The surface this binder covers is a patch of beta strands and neighbouring loops, where aromatic and aliphatic side chains mix with polar and positively charged ones. It belongs to an Esterase Ig-like N-terminal domain-containing protein from an unclassified Catenibacterium, and the binder is a 121-residue nanobody.

The target sequence, possibly one domain of the full protein: MKHRGTQKVVVTGEDFGPAVKKTIIKLNQVIDLIDMNNLKVIEEKNGVLDEITGEEGIIRTEREIINAYISDEYGNKVNTASCYVAIELAISPSVGSPFIFHATTQLNNWCNPYRIYIYIYMVWMLIRILM

The starting nanobody: QVQLVESGGGLVQAGGSLRLSCAASGFTSDDNIMGWYRQAPGKQRELVAAIDDLGITFYADFVKGRFTISRGNAKNTVYLQMNSLSVEDTAVYYCATYEYTDGPFGVTAYWGQGTQVTVSS

A model of the two together, with the target as the first chain:
């Protein structure tokens, strides 16, 4: 089994639309320290490859992590050991949208698929978590 | 059982290059992560580089673009191309992989026996 844990995603409304700002993961073990330099977040979604032609396809993008910390199950920072990790991600008008524009309908829709891969590595292991 | 066999270590002058290879067998699933760790005398074992079944790579900060991890066509073999080597890279290099288990603590690690890399000044 490749993935362990339960994952929550925080989607926020910005002036430029919805964005995936934060993810909360549950690990199979309690930890007391996380270093964001030991994390990688890959977003994989169906997106628009060419805005002029409207061509669509799978886009895989490394998301910039702005903060990571041990949290409670709701993503609030805690000062004690926990099995939860919160990861905050950079967002912008062009980064973090869970939507795709469908040229045929001229409407925004939720991406299908939309996936977040979270990689955690430490001295002894590398873990990939699929959302 | 997963088995890992490393090769490619040796003695090299500073500034030189080596290519490490690791052949794996015995995987129980297709979705695995393989990597390279190193251990210098008196130090803890540390991650050097890793690559998963999707081709996503991870490098330790000390690599600084000098090393490249890759997977062979059959995905049973990983390579570590090491360029611009320095004395600080002297260590035993271990190939490693993880097998996820159903238990609450989730992984079993498998290690090769290691290959010595020695960089002379």
């Amino acid at each position: 089994m490749k993935h362990r844990g339960t994952q929550k995603v925080v989607v926020t409304g910005e002036d430029f639309g919805p964005a995936v700002k934060k993810t909360i993961i549950k690990l199979n073990q309690v930890i007391d320290l996380i270093d964001m330099n030991n994390l990688k977040v890959i977003e994989e979604k169906n997106g628009v490859l060419d805005e002029i032609t409207g061509e669509e396809g799978i886009i895989r993008t490394e998301r910039e992590i702005i903060n990571a910390y041990i949290s409670d199950e709701y993503g609030n920072k805690v000062n004690t050991a926990s099995c939860y990790v919160a990861i905050e991600l950079a967002i912008s008008p062009s980064v973090g949208s869970p939507f795709i524009f469908h040229a045929t309908t001229q409407l925004n829709n939720w991406c299908n698929p939309y996936r977040i891969y979270i990689y955690i590595y430490m001295v002894w292991m590398l873990i990939r978590i699929l959302m | 059982q997963v088995q890992l066999v490393e090769s490619g270590g040796g003695l090299v002058q500073a500034g030189g290059s080596l290519r490490l290879s690791c052949a794996a067998s015995g995987f129980t699933s297709d979705d695995n992560i393989m990597g390279w760790y190193r251990q210098a005398p008196g130090k803890q074992r540390e991650l050097v580089a890793a690559i998963d079944d999707l081709g996503i790579t991870f490098y330790a900060d000390f690599v600084k673009g000098r090393f490249t991890i890759s997977r062979g066509n059959a995905k049973n073999t990983v390579y570590l191309q090491m360029n611009s080597l320095s004395v600080e890279d002297t260590a035993v290099y271990y190939c490693a992989t993880y097998e996820y288990t159903d238990g609450p603590f989730g992984v079993t690690a498998y290690w090769g026996q290691g290959t010595q890399v020695t960089v002379s000044s």

Every structure and outcome here comes from computation, and none is measured. Numbering runs sequentially along each chain, with no antibody scheme. Each mutant is built on and compared with the incumbent, the best design so far. At first that is the starting nanobody, which has no reliably predicted position on the target.

Q: Does F58Q, in the binder's CDR2 loop, make it bind more tightly or more loosely?

A: More loosely, by prediction. An aromatic ring gives way to a polar amide, but neither design docks convincingly, so no particular contact can be blamed. Phe58 stays.

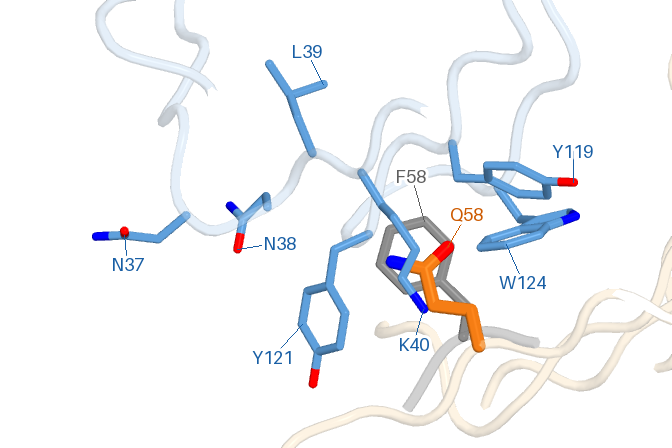
F58Q with target Lys40, Tyr119 and Tyr121; in the close-ups, the old side chain is gray, the new one orange and the target's residues blue. The close-ups each come from a single predicted structure, whose polar contacts are dashed; some don't hold up in repeat predictions, and the text doesn't count them.

Q: Does the CDR2 mutant I56K retain less affinity than the incumbent?

A: Yes, it is predicted to retain less. A branched hydrophobic side chain becomes long and positively charged. Where either one meets the target is uncertain, and the mutation is dropped.

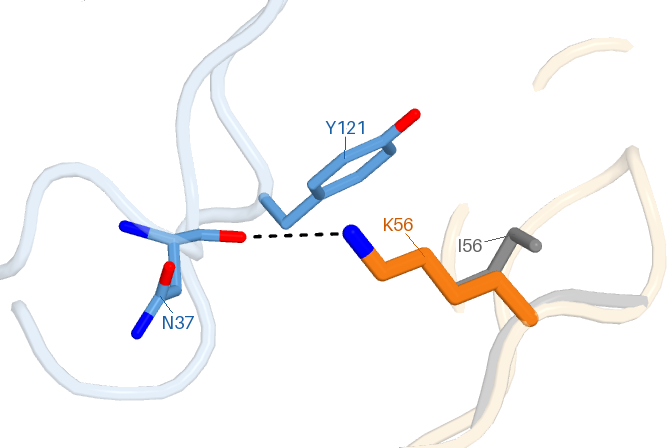
I56K with target Asn37 and Tyr121, the old binder laid onto the new pose.

Q: Do D52T in CDR2 and F105T in CDR3 together make a better or a worse binder?

A: A worse one, as modelled. The pair removes a negative charge and an aromatic ring at once. Their effects cannot be separated, there is no dependable pose to consult, and neither is kept.

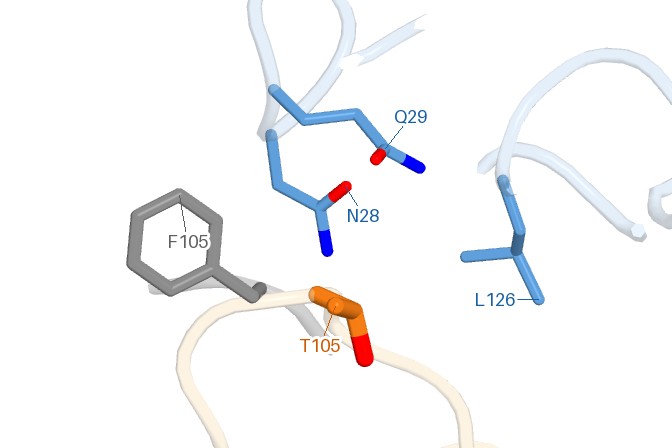
F105T with target Asn28, Gln29 and Leu126.

Q: How does A50L, in CDR2, alter the interaction with the target?

A: It leaves the predicted interaction about the same. The extra hydrophobic bulk does not settle the binder into a clear position, so the incumbent stands.

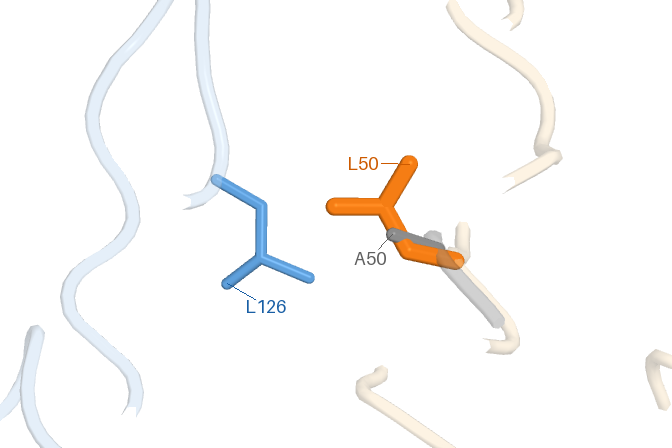
A50L with target Leu126.

Q: What does Y98L, in CDR3, do to affinity?

A: It leaves the expected affinity roughly alone. Trading the aromatic ring for an aliphatic side chain leaves the docking just as uncertain, and leucine is not adopted.

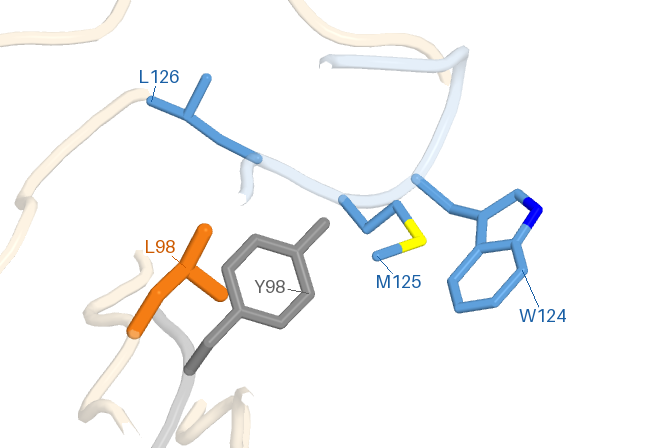
Y98L with target Trp124, Met125 and Leu126.

Q: Is binding tighter or looser with L54Y in CDR2?

A: Looser, according to the prediction. Tyrosine is larger than leucine and adds a hydroxyl, but without a trustworthy pose the cause remains open. Leu54 stays.

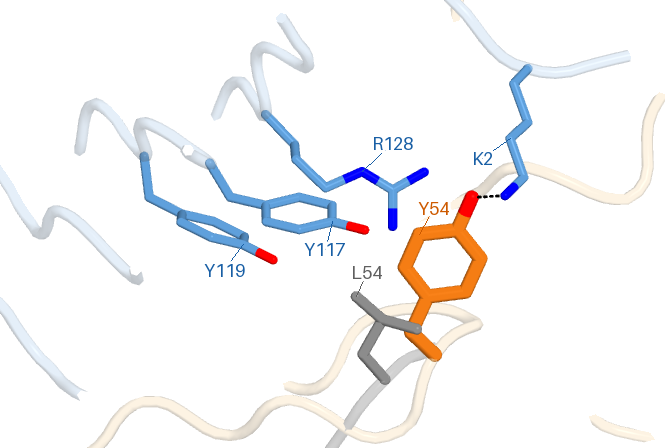
L54Y with target Tyr117, Tyr119 and Arg128.

Q: Does F58E leave the binder with less affinity than the incumbent?

A: Yes, the computed affinity is lower. Like glutamine, the negatively charged glutamate fares worse than phenylalanine at this CDR2 position. That hints at a use for the ring, though there are no reliable contacts to confirm it.

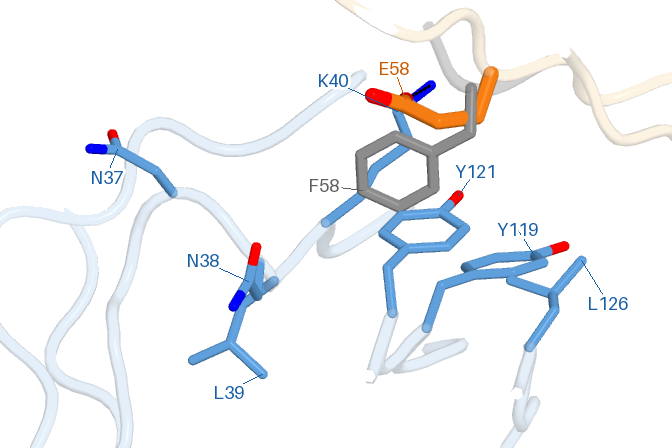
F58E with target Lys40, Tyr119 and Tyr121.

Q: Does D52W turn this into a better or a worse binder?

A: A worse binder, by prediction. A small CDR2 acid becomes the largest aromatic residue. With the pose unresolved, either lost charge or added bulk could be responsible, and the starting design remains the incumbent.

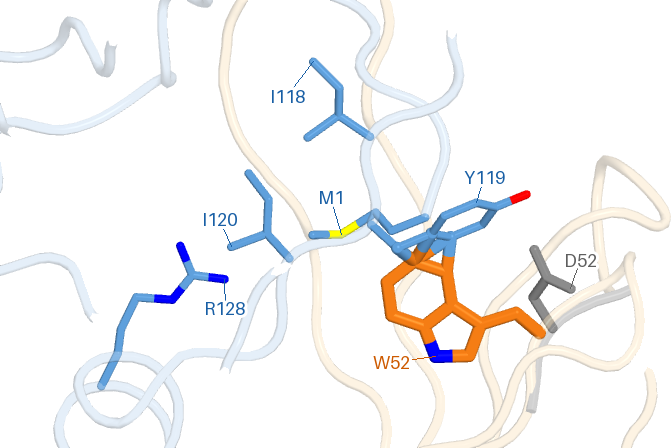
D52W with target Met1, Tyr119 and Arg128.

Q: How does Y98N, in CDR3, change the interaction?

A: The predicted interaction is greatly enhanced. The binder now takes a well-defined position, in which its Asn98 hydrogen bonds to the backbone of target Leu126.

A short amide is well suited to pairing with exposed backbone on a strand. Since leucine here made little difference, the gain probably owes more to this polar contact than to simply removing the ring. Y98N is carried forward in the new incumbent.

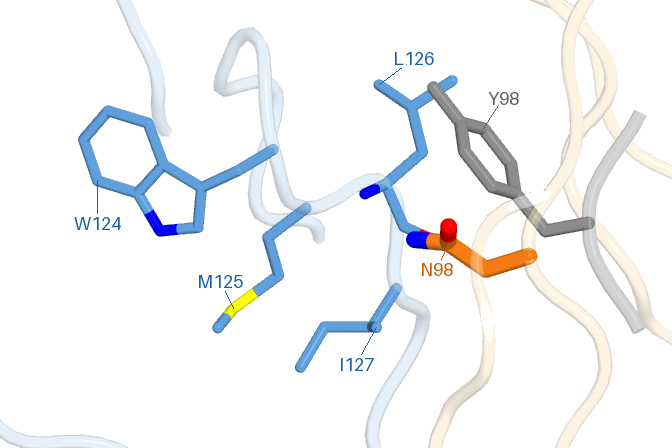
Y98N with target Met125, Leu126 and Ile127.

Q: What does F58D do to the affinity of this incumbent?

A: It sharply reduces the predicted affinity. Binder Phe58 rests against target Tyr121. Aspartate still touches that tyrosine and adds a salt bridge to target Lys40, yet the trade is a poor one. A likely reason is that an ion pair, which must compete with water, cannot repay the loss of packing between two rings. Phe58 is retained.

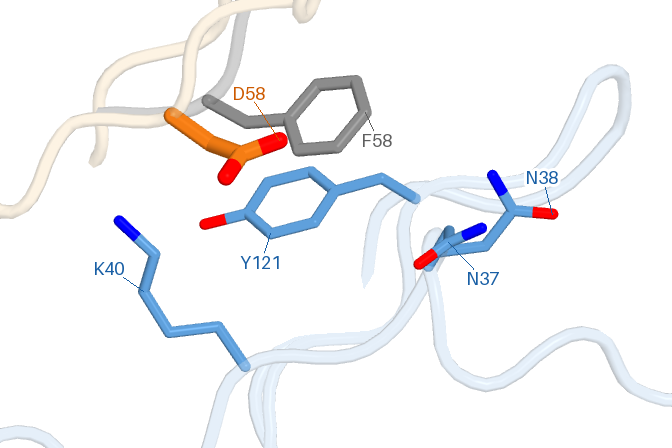
F58D with target Lys40 and Tyr121.

Q: With S29N in CDR1 and F58L in CDR2, does the nanobody bind more tightly or more loosely?

A: Far more loosely, as modelled. In the incumbent, Ser29 only grazes target Arg4, while Phe58 lies against target Tyr121. The mutant no longer has a dependable pose and is discarded. The other results at position 58 make the missing ring the natural suspect, but this pair does not isolate it.

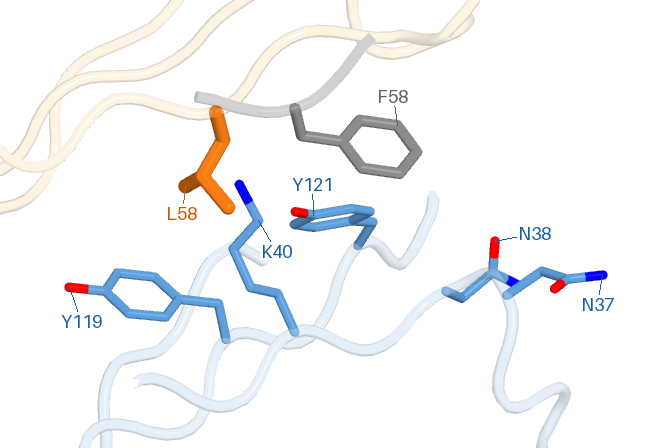
F58L with target Lys40, Tyr119 and Tyr121.

Q: Does the F58I mutant hold less affinity than the incumbent?

A: Yes, much less is predicted. Isoleucine keeps contact with target Tyr121 and also reaches target Lys40 and Tyr119, but binder Ala50 loses its own packing against Tyr121. Being hydrophobic and touching more residues is apparently not enough, and the site seems to prefer a flat ring to a branched chain. The incumbent is unchanged.

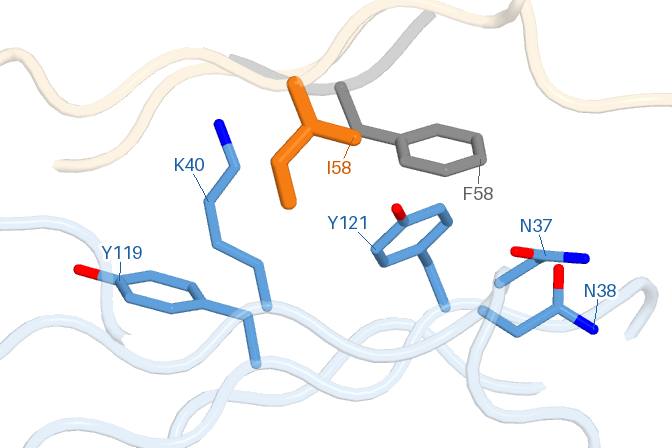
F58I with target Lys40, Tyr119 and Tyr121.

Q: Does F105G, in CDR3, make for a better or a worse binder?

A: A better binder, the prediction says. Phe105 lies against target Arg4, Gly5, Lys26, Leu27, Asn28 and Ile129, and its backbone hydrogen bonds to Asn28. Glycine merely brushes Asn28. Elsewhere, binder Tyr100 gains packing against Asn28 but loses a hydrogen bond to the backbone of target Arg128, and binder Asp31 loses its salt bridge to that arginine.

These contacts, mostly losses, do not explain the gain. Glycine may let the loop adopt a more comfortable shape, but that is conjecture. F105G joins Y98N in the incumbent.

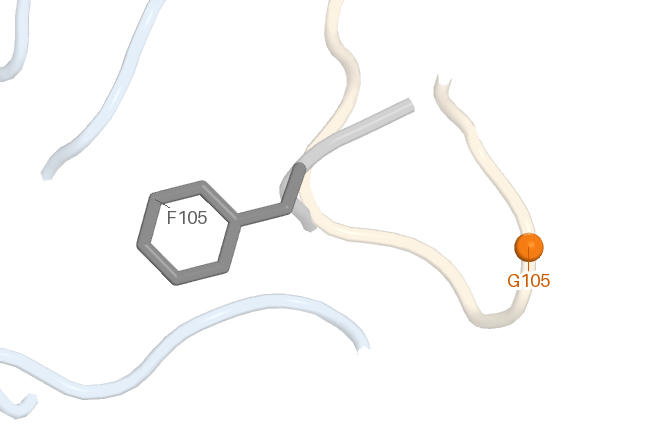
F105G, the old binder laid onto the new pose, with no target residue near enough to be drawn.

Q: How do N32W in CDR1 and V107L in CDR3 alter the interaction?

A: The modelled interaction is enhanced. Binder Asn32 has no consistent partner, and tryptophan makes only glancing contact with target Met1 and Arg128. Binder Val107 skims target Asn28 and Gln29, whereas the longer leucine settles against target Met125. Meanwhile, binder Ile33 stops packing against Arg128.

Leucine against methionine is a good hydrophobic match and a plausible contributor, but neither mutation is tested alone. Both are carried forward.

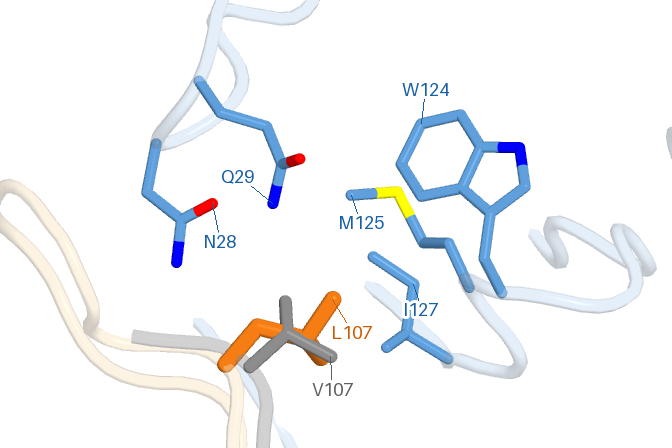
V107L with target Asn28, Gln29 and Met125.

Q: What do N98M and Y100L, both in CDR3, do to affinity?

A: They reduce the computed affinity greatly. Methionine loses Asn98's hydrogen bond to the backbone of target Leu126 and only brushes Leu126 and Ile127. Binder Tyr100 fits against target His3, Asn28 and Ile127 and hydrogen bonds to the Asn28 backbone, while leucine leans on target Arg128 instead.

The hydrogen bonds from binder Tyr37 to target Val123 and from binder Thr101 to Asn28 also vanish. Losing polar anchors probably shifts the binder, although the blame cannot be divided between the mutations. Neither is kept.

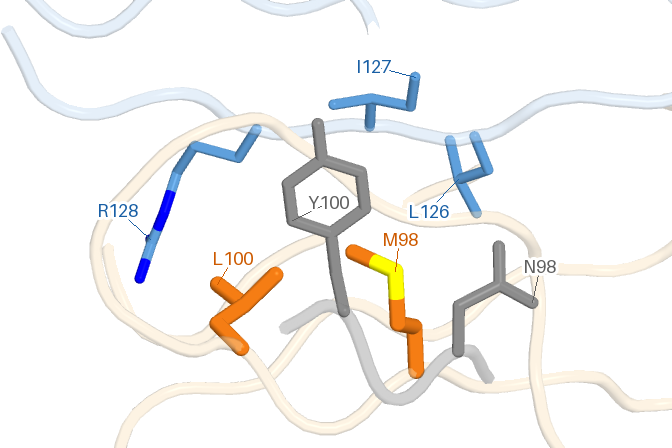
Y100L and N98M with target Leu126, Ile127 and Arg128, the old binder laid onto the new pose.

Q: Do G35F in CDR1 and D53N in CDR2 tighten or loosen binding?

A: They are predicted to loosen it considerably. Phenylalanine presses against target Leu126, which glycine hardly reaches, while the neutral Asn53 gives up Asp53's salt bridge to target Arg128 and keeps only a faint touch. Binder Ile33 also loses target Ile127, and binder Tyr37 loses both its packing and its hydrogen bond with target Val123. The new ring may crowd its neighbours away, the charge may be missed, or both. The incumbent stays.

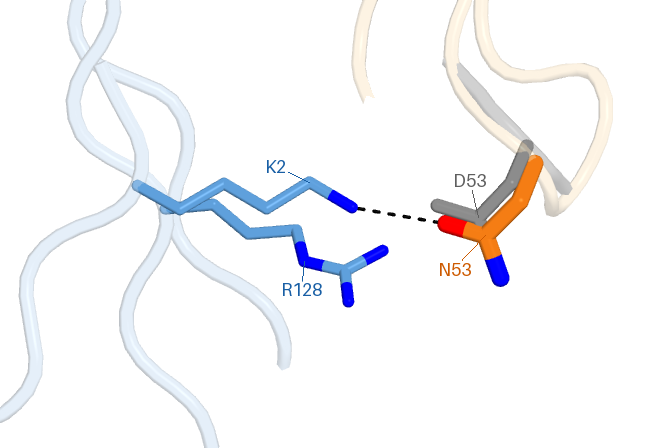
D53N with target Lys2 and Arg128.

Q: Does a mutant with I33V in CDR1 and G106Y in CDR3 retain less affinity than the incumbent?

A: Yes, far less, by prediction. Binder Ile33 nestles against target Tyr119, Leu126 and Ile127. The shorter valine keeps only Leu126 of these and picks up target Arg128. Position 106 just grazes target Asn28, whether it is glycine or tyrosine.

Binder Tyr100 also loses its packing and hydrogen bond with Asn28, and binder Tyr37 loses its bond to the target Val123 backbone. Poorer hydrophobic filling or a reshaped CDR3 could each contribute, and both mutations are left behind.

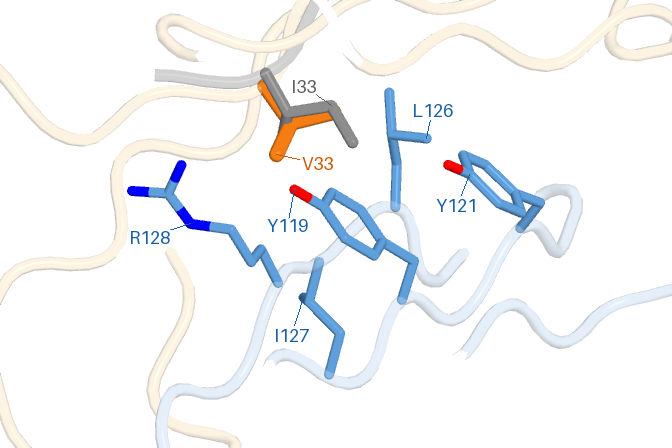
I33V with target Tyr119, Leu126, Ile127 and Arg128.

The best design overall carries N32W, Y98N, F105G and V107L. It has a confidently modelled interface and is predicted to bind far better than the start.

Its sequence: QVQLVESGGGLVQAGGSLRLSCAASGFTSDDWIMGWYRQAPGKQRELVAAIDDLGITFYADFVKGRFTISRGNAKNTVYLQMNSLSVEDTAVYYCATNEYTDGPGGLTAYWGQGTQVTVSS

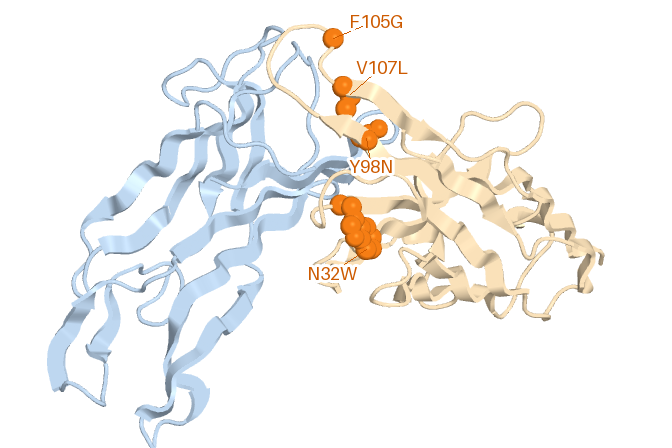
The whole final complex, with the target pale blue, the binder pale orange and the side chains that differ from the start as orange spheres.

So what does this target want from a binder? The predictions favor hydrogen bonds to its exposed backbone, surrounded by well-fitted hydrophobic packing. The clearest evidence is for a short amide at binder position 98, bonding to target Leu126, and a phenylalanine ring at position 58, against target Tyr121. Binder Tyr100 and the framework residue Tyr37 add bonds to the target backbone at Asn28 and Val123.

Around these, the modelled interface uses aliphatic side chains: binder Ile33 on target Tyr119, Leu126 and Ile127, binder Leu54 on target Arg60 and Tyr117, binder Ile56 on target Ile42 and Tyr119, and binder Leu107 on target Met125. Acids meet the positive charges, with binder Asp52 and Asp53 at target Arg128 and binder Asp31 at target Lys2. Support for these positions is less direct, coming from contacts, paired mutations or mutants without a settled pose. At binder position 105, glycine is favored over phenylalanine.

The predictions argue against polar, acidic or aliphatic replacements for Phe58, and against making positions 98 and 100 both purely hydrophobic. They also disfavor bulk at 35 combined with a neutral 53, and a shorter 33 combined with a bulky 106. A new contact, even a salt bridge, is no reason in itself to give up the aromatic packing or backbone hydrogen bonds at the centre of this interface.